# Designing a minibinder against a ModE family transcriptional regulator

The target is a ModE family transcriptional regulator from Oceanidesulfovibrio; the sequence may be one domain of it.

Target sequence: MKRRKPRPSPSPGGRNNGPHPVIRLRLWLETEDGVMLGLGRLLLLEAIRDEGSLKKAAERLGMSYRAAWGKLKTTEEALAEPLLEKVCGGRGYKLTPFAADLVADFRKLYDEVENKAASSAAMFPFAVHRYGE

Starting binder sequence: MSKREKLRAVLRRLVEQELIKNGYDLDSVDEKKLDKFLDEMVDAFEVEGLTIDEFKEMVREDINGEEFEIDE

Modelled complex:
């Protein structure tokens, strides 16, 4: 069975600037008590690792200090583990060994799943891009 | 008193002032939660250079029951 397609009028210029679809991934760990770790909490912990400061991490992410502090504390409660420790003999924070390993593992998982989603999006009849591109 | 203890006392007084200003009864305060919060905030002052103004804003947000954003 053939579906009859209307023939389009000639398009001067012919540029294909159609929509720019972006594939988005929602991936998180949860317990019966709620979210344990997702992209938002991952981004916060990575920012703290990079900045050495919850305050600077909050500024980088466009969060108030109170919002960042609260997100950190609920994450610690969900994991039942401290996530920051003071830098010995200096100023700032660093991730605890537990938090550093968790962040590295979750980032690896997130990136692997996101890469698979992005590569699989080739099945669509239009280009699909990663979020943040 | 140590510098840490002096700061802690100042921060506690600021929390109590905000609670009173907002009509809360100081006798209803959960002392364990307040003590833990104050210790953490003294650390934030020492480690990150948190300012008195930033601390006051944090307390006002908590008293007003503002929710922080949940992941995803």

All structures and binding outcomes described here are computed predictions, and none has been measured.

## Second helix and C-terminal tail

The starting design serves as the current lead. The first candidate places tyrosine in place of Asp43, in the binder's second helix, where the aspartate packs against the target's Lys86 and forms a salt bridge with it. The substitution is predicted to be damaging. The model gives no reliable placement for Tyr43, so its new contacts are unknown. A likely reason is that tyrosine is neutral and cannot replace the charge pairing with Lys86. The lead is unchanged.

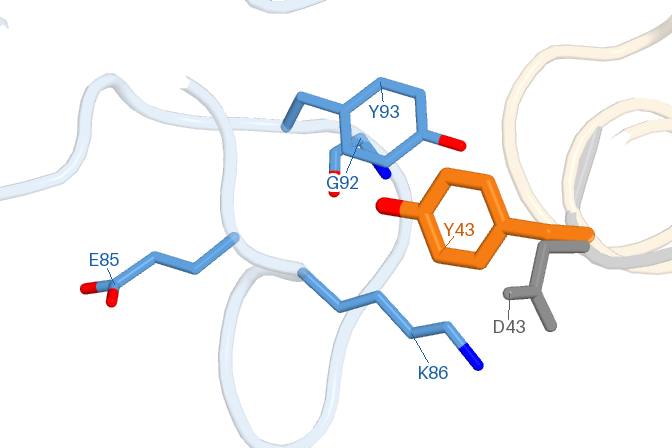
Close-up of tyrosine (orange) in place of Asp43 (gray), laid onto the earlier design's pose, with target residues Glu85, Lys86, Gly92 and Tyr93 in blue. Only one of the repeated predictions is pictured each time, with dashes for its possible hydrogen bonds; only those that persist from model to model count as bonds in the text.

The next candidate has tyrosine in place of Glu69, in the binder's C-terminal loop. There the glutamate's backbone, not its side chain, hydrogen-bonds to the target's Lys71. This change is predicted to be tolerated, with binding about level with the current lead, which stays as it was. Tyr69 makes no lasting contact with the target, and nearby Phe68 and Asp71 also lose some of theirs. Perhaps the side chain at 69 matters little because it was not the part touching the target.

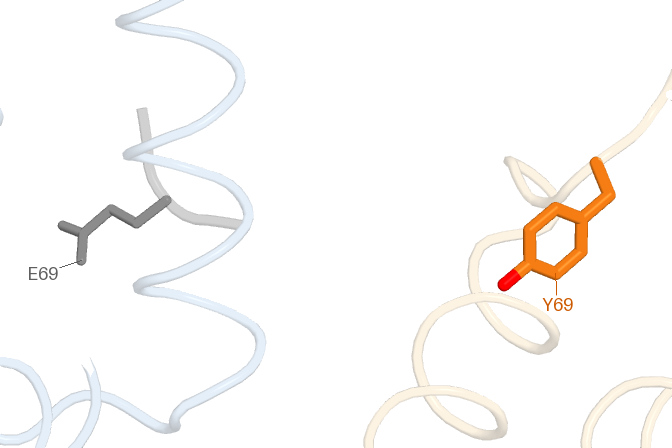
Close-up of tyrosine in place of Glu69, with the old binder laid onto the new pose and no target residue close enough to be drawn.

Back in the second helix, a candidate carries lysine in place of Glu40. The glutamate packs against the target's Lys73 and forms a salt bridge with it. The swap is predicted to be damaging, and the lead stands. The new side chain has no dependable modelled position, but the charge reversal suggests a reason: lysine would tend to repel Lys73 where glutamate attracts it.

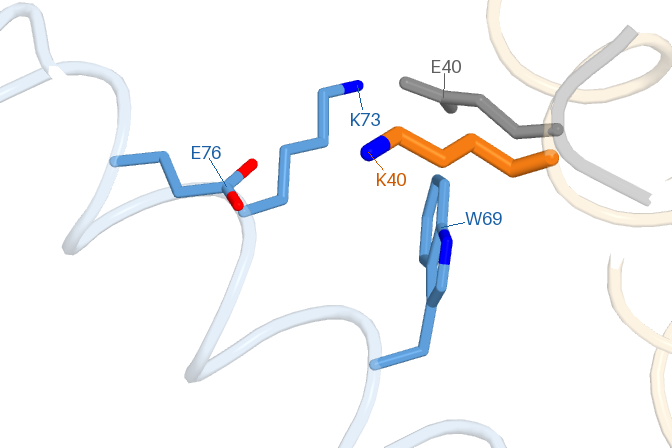
Close-up of lysine in place of Glu40, with target residues Trp69, Lys73 and Glu76.

Three substitutions come together in the next candidate: isoleucine in place of Ala44, aspartate in place of Glu69 and serine in place of Glu72. Ala44, in the second helix, only grazes the target's Tyr65 and Tyr93. Glu69 offers its backbone hydrogen bond to Lys71, and Glu72, near the end of the tail, lightly brushes Arg26, Leu27, Trp28 and Leu39. As a set, the changes are predicted to be tolerated, leaving binding about equal to the lead's, and they are not carried forward. The binder sits in a different pose, in which Ile44 packs against the target's Tyr65 and Arg66 while Asp69 and Ser72 hold no steady contact. The new packing may offset what the tail gives up, though the shared result cannot show this.

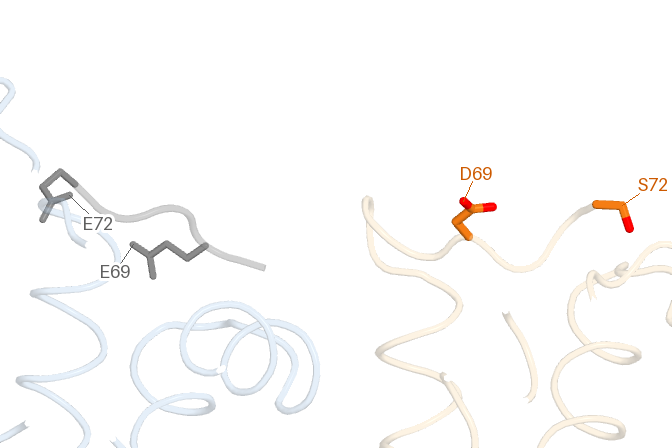
Close-up of serine in place of Glu72 and aspartate in place of Glu69, with the old binder laid onto the new pose and no target residue close enough to be drawn.

## Third helix, tail and second helix in combination

Another candidate combines glutamine in place of Met58, asparagine in place of Asp62 and lysine in place of Asp71. In the third helix, Met58 packs against the target's Tyr65, Arg66 and Trp69, and Asp62 forms a salt bridge with Arg66. In the tail, Asp71 forms salt bridges with Arg41 and Lys71, and its side chain hydrogen-bonds to the backbone of Gly38 and Arg41. Together the substitutions are predicted to be severely damaging, so the lead is kept. None of the three new residues is placed with confidence. Two negative charges facing basic target residues disappear, which is a plausible cause, but the trial cannot divide the blame.

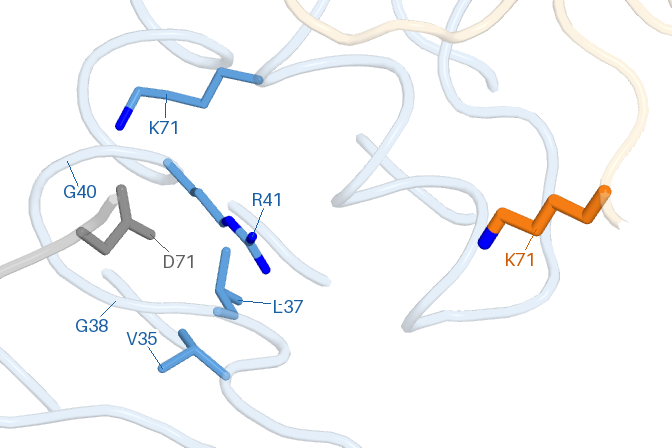
Close-up of lysine in place of Asp71, laid onto the earlier design's pose, with target residues Val35, Leu37, Gly38, Gly40, Arg41 and Lys71.

The following candidate has proline in place of Glu40, asparagine in place of Asp43 and isoleucine in place of Phe68. The two acids form salt bridges with the target's Lys73 and Lys86 respectively, and Phe68, in the tail, packs against Ala67, Gly70 and Thr74. The combination is predicted to be damaging, and the lead does not change. The modelled positions of all three replacements are uncertain. Both acidic partners for the target's lysines are lost, which may contribute, but no single change can be held responsible.

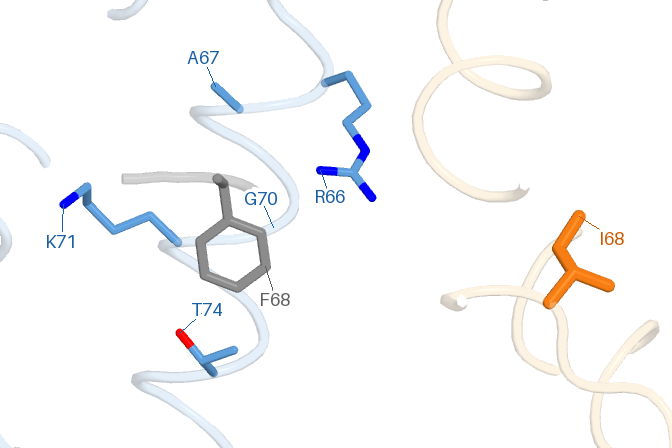
Close-up of isoleucine in place of Phe68, laid onto the earlier design's pose, with target residues Arg66, Ala67, Gly70, Lys71 and Thr74.

Next come tyrosine in place of Phe37, tyrosine in place of Glu54 and aspartate in place of Glu66. Phe37, in the second helix, packs against the target's Trp69. Glu54, in the third helix, forms a salt bridge with Lys55, and Glu66, in the loop after it, hydrogen-bonds through its backbone to Arg66. This set, too, is predicted to be damaging relative to the lead, which remains in place. The model does not settle where the new side chains go. Losing the negative charge opposite Lys55 could explain part of the drop, but the effects are not separated.

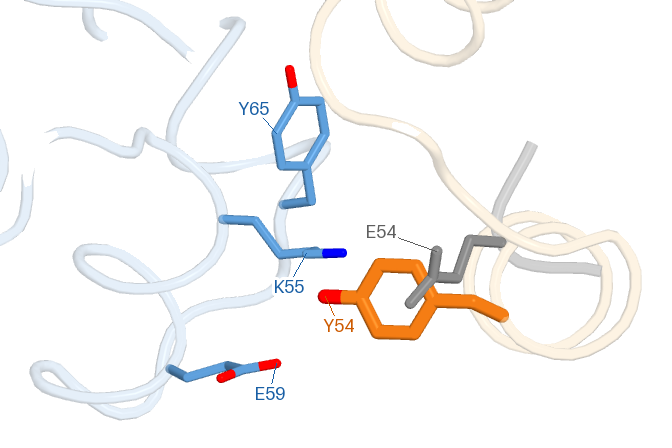
Close-up of tyrosine in place of Glu54, with target residues Lys55, Glu59 and Tyr65.

## Second helix, from Phe37 to Glu48

A single substitution puts lysine in place of Glu48, near the end of the second helix. The glutamate packs against the target's Ser53, Leu54 and Tyr93, and its side chain hydrogen-bonds to the backbone of Leu54 and Lys55. The change is predicted to be severely damaging, and the lead holds. No trustworthy contacts can be read for Lys48. Reversing the charge beside the target's Lys55 is a probable cause.

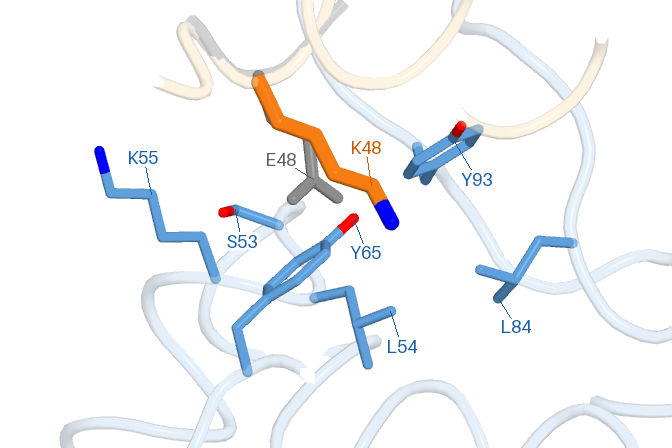
Close-up of lysine in place of Glu48, laid onto the earlier design's pose, with target residues Ser53, Leu54, Lys55, Tyr65, Leu84 and Tyr93.

The next candidate joins tyrosine in place of Phe37, tryptophan in place of Glu40 and aspartate in place of Ala44. Phe37 packs against the target's Trp69, Glu40 pairs with Lys73, and Ala44 only skims Tyr65 and Tyr93. Predicted binding falls far below the lead's, making the set severely damaging, and none of it is kept. The new residues lack a clear modelled position. A charged aspartate near two aromatic rings may be unfavorable, but the other two changes could matter as much.

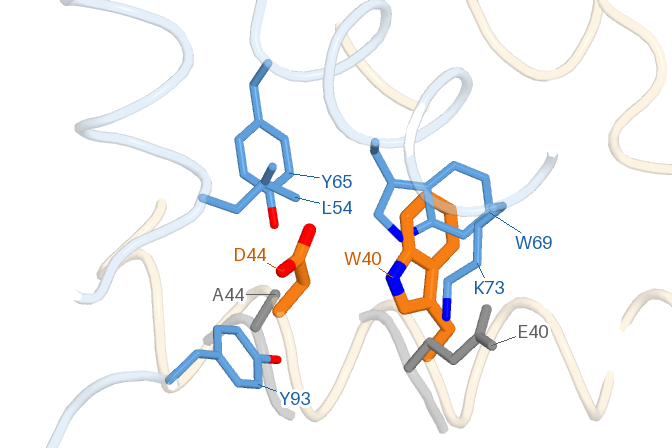
Close-up of tryptophan in place of Glu40 and aspartate in place of Ala44, laid onto the earlier design's pose, with target residues Leu54, Tyr65, Trp69, Lys73 and Tyr93.

Position 43 returns with glutamate in place of Asp43, whose salt bridge and packing both involve the target's Lys86. This substitution is predicted to be advantageous by a plain margin, and the candidate with Glu43 becomes the current lead. Glu43 still packs against Lys86 and now hydrogen-bonds to the target's Tyr93. Elsewhere, the binder's Arg4 no longer sits close to Lys86, where like charges met, while Phe68 and Asp71 each lose a contact. Glutamate probably suits the site because it keeps the negative charge on a longer side chain.

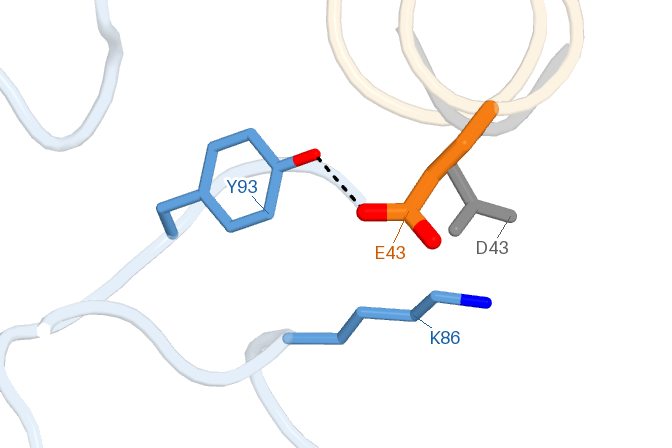
Close-up of glutamate in place of Asp43, with target residues Lys86 and Tyr93.

## Third helix beside Arg66

With Glu43 in place, a candidate has lysine in place of Glu61, in the third helix. In the current lead, the glutamate hydrogen-bonds to the target's Ser64 and packs against Arg66. The substitution is predicted to be severely damaging, and the lead is retained. The model leaves Lys61 without a settled position. Its positive charge would probably be repelled by Arg66.

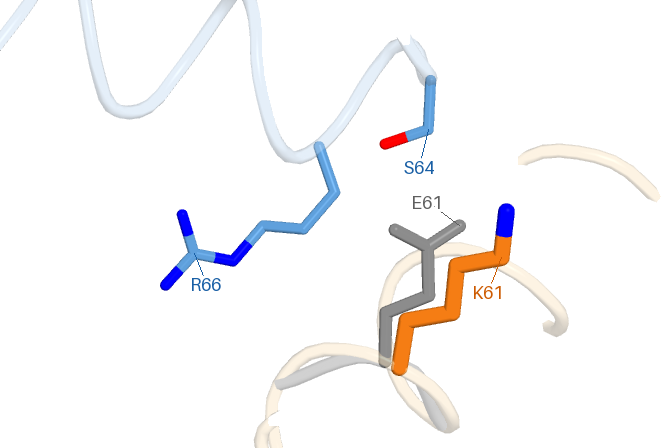
Close-up of lysine in place of Glu61, laid onto the earlier design's pose, with target residues Ser64 and Arg66.

The same change at 61 then appears alongside serine in place of Asp25 and lysine in place of Asp71. Asp25, in a loop, has no steady contact with the target; Glu61 touches Ser64 and Arg66 as before; Asp71 now just grazes Leu39 and Gly40. The trio is predicted to be severely damaging, and the lead is unaffected. Again, the replacements have no dependable placement. Lysine at 61 is enough by itself for a large predicted loss, so this result says little about the other two.

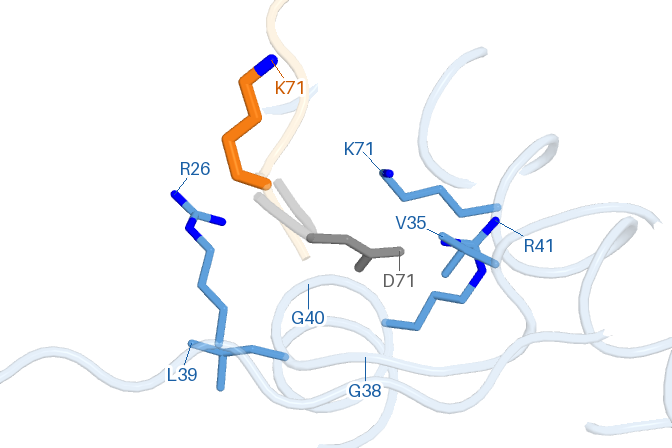
Close-up of lysine in place of Asp71, with target residues Arg26, Val35, Gly38, Leu39, Gly40, Arg41 and Lys71.

## Second helix and the loop that follows

A further candidate makes three substitutions: isoleucine in place of Glu40, glycine in place of Ala44 and tryptophan in place of Leu50. Glu40 holds its salt bridge with the target's Lys73, Ala44 lightly touches Tyr65, and Leu50, in the loop after the second helix, packs against Tyr65. Together they are predicted to be strongly advantageous, and all three join Glu43 in the current lead. The pose shifts. Ile40 packs against the target's Tyr65 and Trp69, Trp50 against Lys55 and Tyr65, and Gly44 grazes Tyr65 and Tyr93. The binder's Met41 moves from Trp69 to Tyr65, Glu54 and Met58 gain packing on Lys55, and Phe37 loses Trp69. Glu43 also loses its hydrogen bond to Tyr93. More nonpolar and aromatic surface against the target's rings probably helps, though the three contributions are not isolated.

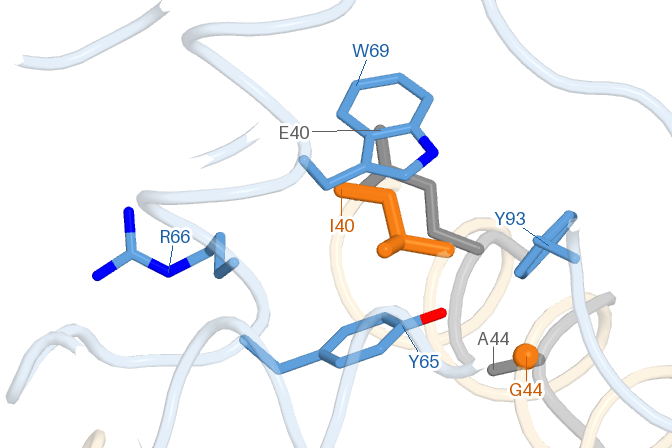
Close-up of isoleucine in place of Glu40 and glycine in place of Ala44, with the old binder laid onto the new pose and target residues Tyr65, Arg66, Trp69 and Tyr93.

In the tail, valine then stands in place of Ile70, which packs against the target's Gly40 and Met63. The substitution is predicted to be tolerated, with no clear difference from the lead, which keeps its isoleucine. Val70 packs against Leu39 and Gly40 instead. The two side chains are both nonpolar and close in size, which fits the small effect.

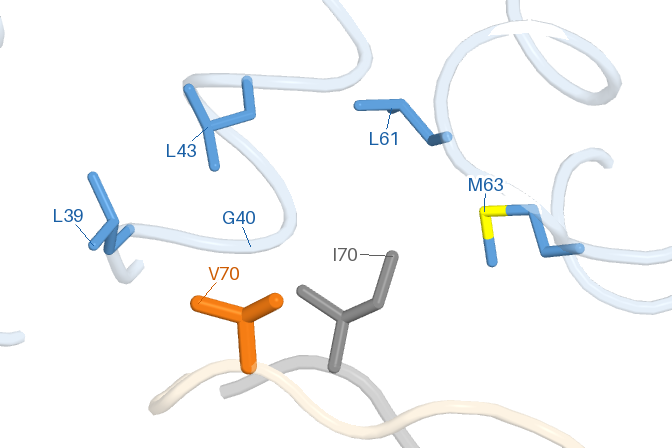
Close-up of valine in place of Ile70, with target residues Leu39, Gly40, Leu43, Leu61 and Met63.

The next candidate tests leucine in place of Gly44, the residue that skims the target's Tyr65 and Tyr93. The change is predicted to be severely damaging, and glycine stays in the lead. Leu44 has no reliable position. In this pose there may be little room for a bulky side chain; isoleucine was tolerated here earlier, but in a different pose and with other changes.

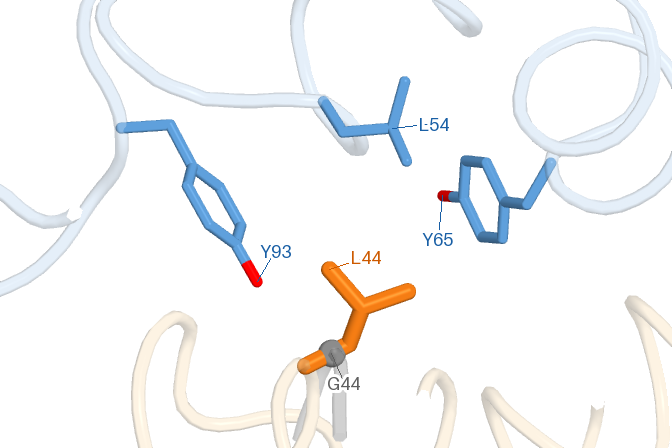
Close-up of leucine in place of Gly44, with target residues Leu54, Tyr65 and Tyr93.

## Third and second helices around Lys55, Tyr65 and Arg66

Tryptophan in place of Asp62 alters the third-helix residue that forms a salt bridge with the target's Arg66. It is predicted to be severely damaging, leaving the lead in place. Trp62 does pack against Arg66, and the binder's Glu67 gains a salt bridge with that arginine, but backbone hydrogen bonds from Asp71 to Gly40 and from Glu72 to Gly38 disappear. Packing by a neutral ring probably does not make up for the lost charge pairing at 62.

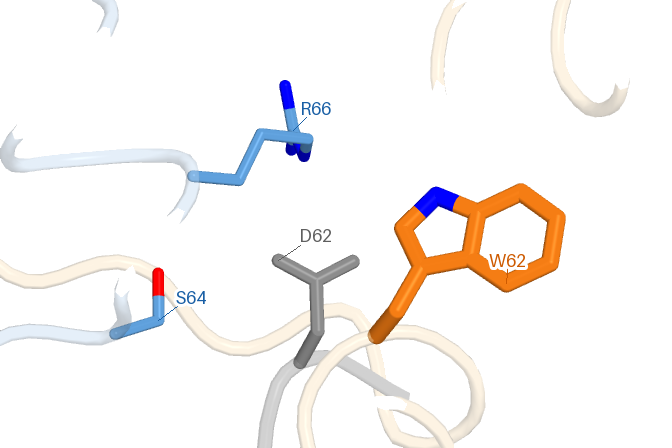
Close-up of tryptophan in place of Asp62, with target residues Ser64 and Arg66.

Another combination has leucine in place of Met41, isoleucine in place of Glu48 and valine in place of Glu54. Met41 packs against the target's Tyr65 and Glu54 against Lys55. Glu48 packs against Ser53, Leu54 and Tyr93, and its side chain hydrogen-bonds to Ser53 and to the backbone of Leu54 and Lys55. The set is predicted to be severely damaging, and the lead remains. The new side chains are not confidently placed. Isoleucine cannot form the hydrogen bonds that Glu48 makes, a likely part of the loss, but the other changes are not ruled out.

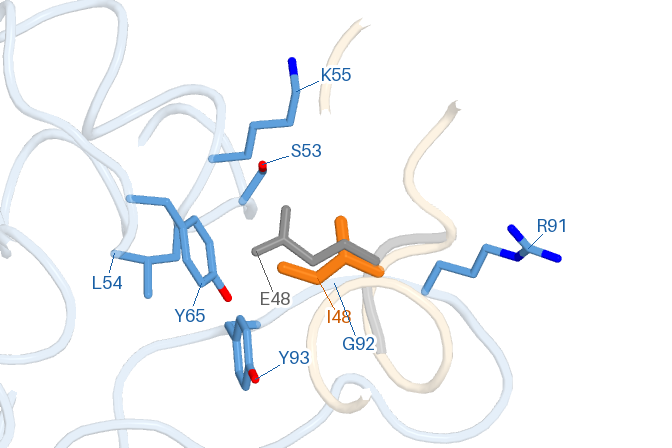
Close-up of isoleucine in place of Glu48, laid onto the earlier design's pose, with target residues Ser53, Leu54, Lys55, Tyr65, Arg91, Gly92 and Tyr93.

Next, glutamate in place of Asp53 is combined with glutamine in place of Met58 and lysine in place of Asp71. Asp53 has no steady contact with the target. Met58 packs against Lys55 and Tyr65, and Asp71 forms a salt bridge with Arg26 and a backbone hydrogen bond with Gly40. The outcome is predicted to be severely damaging, so the lead is kept. The pose shifts: Gln58 still packs against Tyr65 and hydrogen-bonds to Lys55, whereas Glu53 and Lys71 find no steady contact. Ile40, Glu43 and Glu48 gain contacts, but Asp62 loses its salt bridge with Arg66. Fewer charge pairs may explain the fall, although the gains elsewhere leave the picture incomplete.

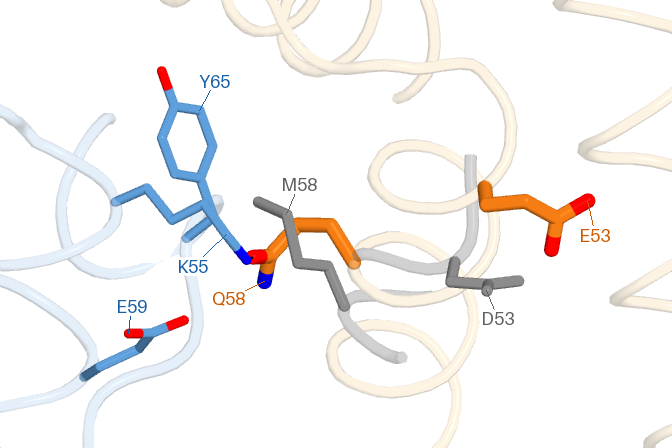
Close-up of glutamine in place of Met58 and glutamate in place of Asp53, with target residues Lys55, Glu59 and Tyr65.

The last candidate has tyrosine in place of Ile40, which packs against the target's Tyr65 and Trp69. The substitution is predicted to be severely damaging, and isoleucine stays. Tyr40 keeps the packing on Trp69 but loses Tyr65, and the binder's Ile70 loses Met63. The larger, more polar side chain may fit this nonpolar contact less well.

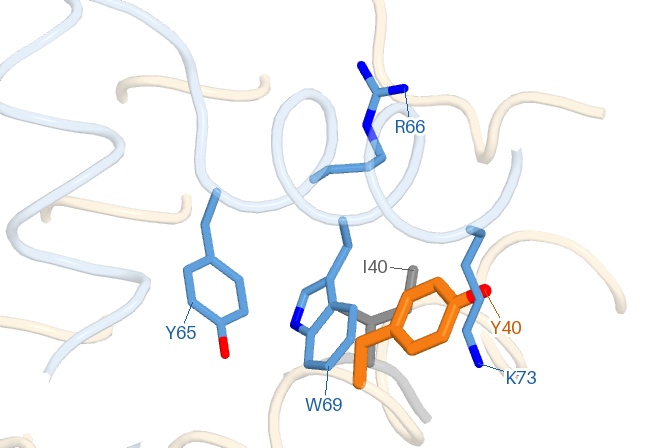
Close-up of tyrosine in place of Ile40, with target residues Tyr65, Arg66, Trp69 and Lys73.

The best design overall is therefore the lead carrying Ile40, Glu43, Gly44 and Trp50, which is predicted to bind far better than the starting design.

Final binder sequence: MSKREKLRAVLRRLVEQELIKNGYDLDSVDEKKLDKFLDIMVEGFEVEGWTIDEFKEMVREDINGEEFEIDE

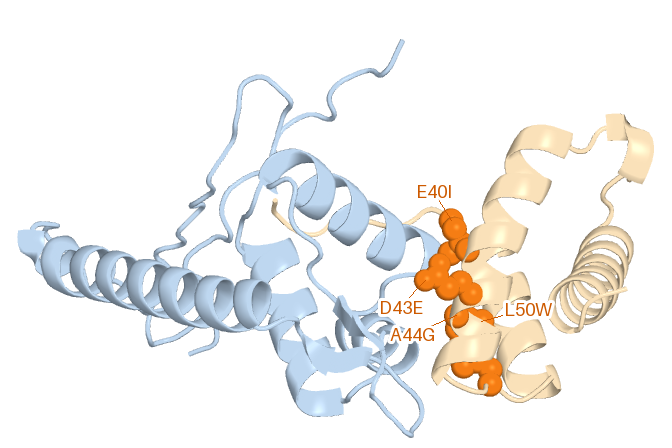
The whole final complex, with the target in pale blue, the binder in pale orange and the side chains that differ from the start as orange spheres.

## What this target wants from a binder

The predictions favor a nonpolar second helix set against the target's Tyr65 and Trp69, framed by acids that meet its basic residues. At position 40, isoleucine is favored in the final setting, and tyrosine there is not. Tryptophan at 40 also fares badly, but only in company with other changes. Position 44 seems best kept small once the final pose is adopted, and tryptophan at 50 belongs to the successful combination without having been tested alone.

Glutamate at 48 has the clearest support in the second helix: lysine alone is predicted to be very costly, and isoleucine appears in a failed set. In the third helix, the predictions favor acids at 61 and 62 near Arg66, and advise against lysine at 61 or tryptophan at 62. Met58 looks worth keeping, although glutamine was tried there only alongside other changes.

At 43, glutamate is preferred to aspartate and tyrosine in the original pose, but it has no notable target contact in the final one, so its role there is unclear. In the tail, position 69 tolerates change, and 70 accepts either isoleucine or valine. Lysine at 71 appears only in failed combinations, so keeping the aspartate is the cautious choice. Above all, the predictions warn against adding positive charge where the binder faces Lys55, Arg66 or Lys73.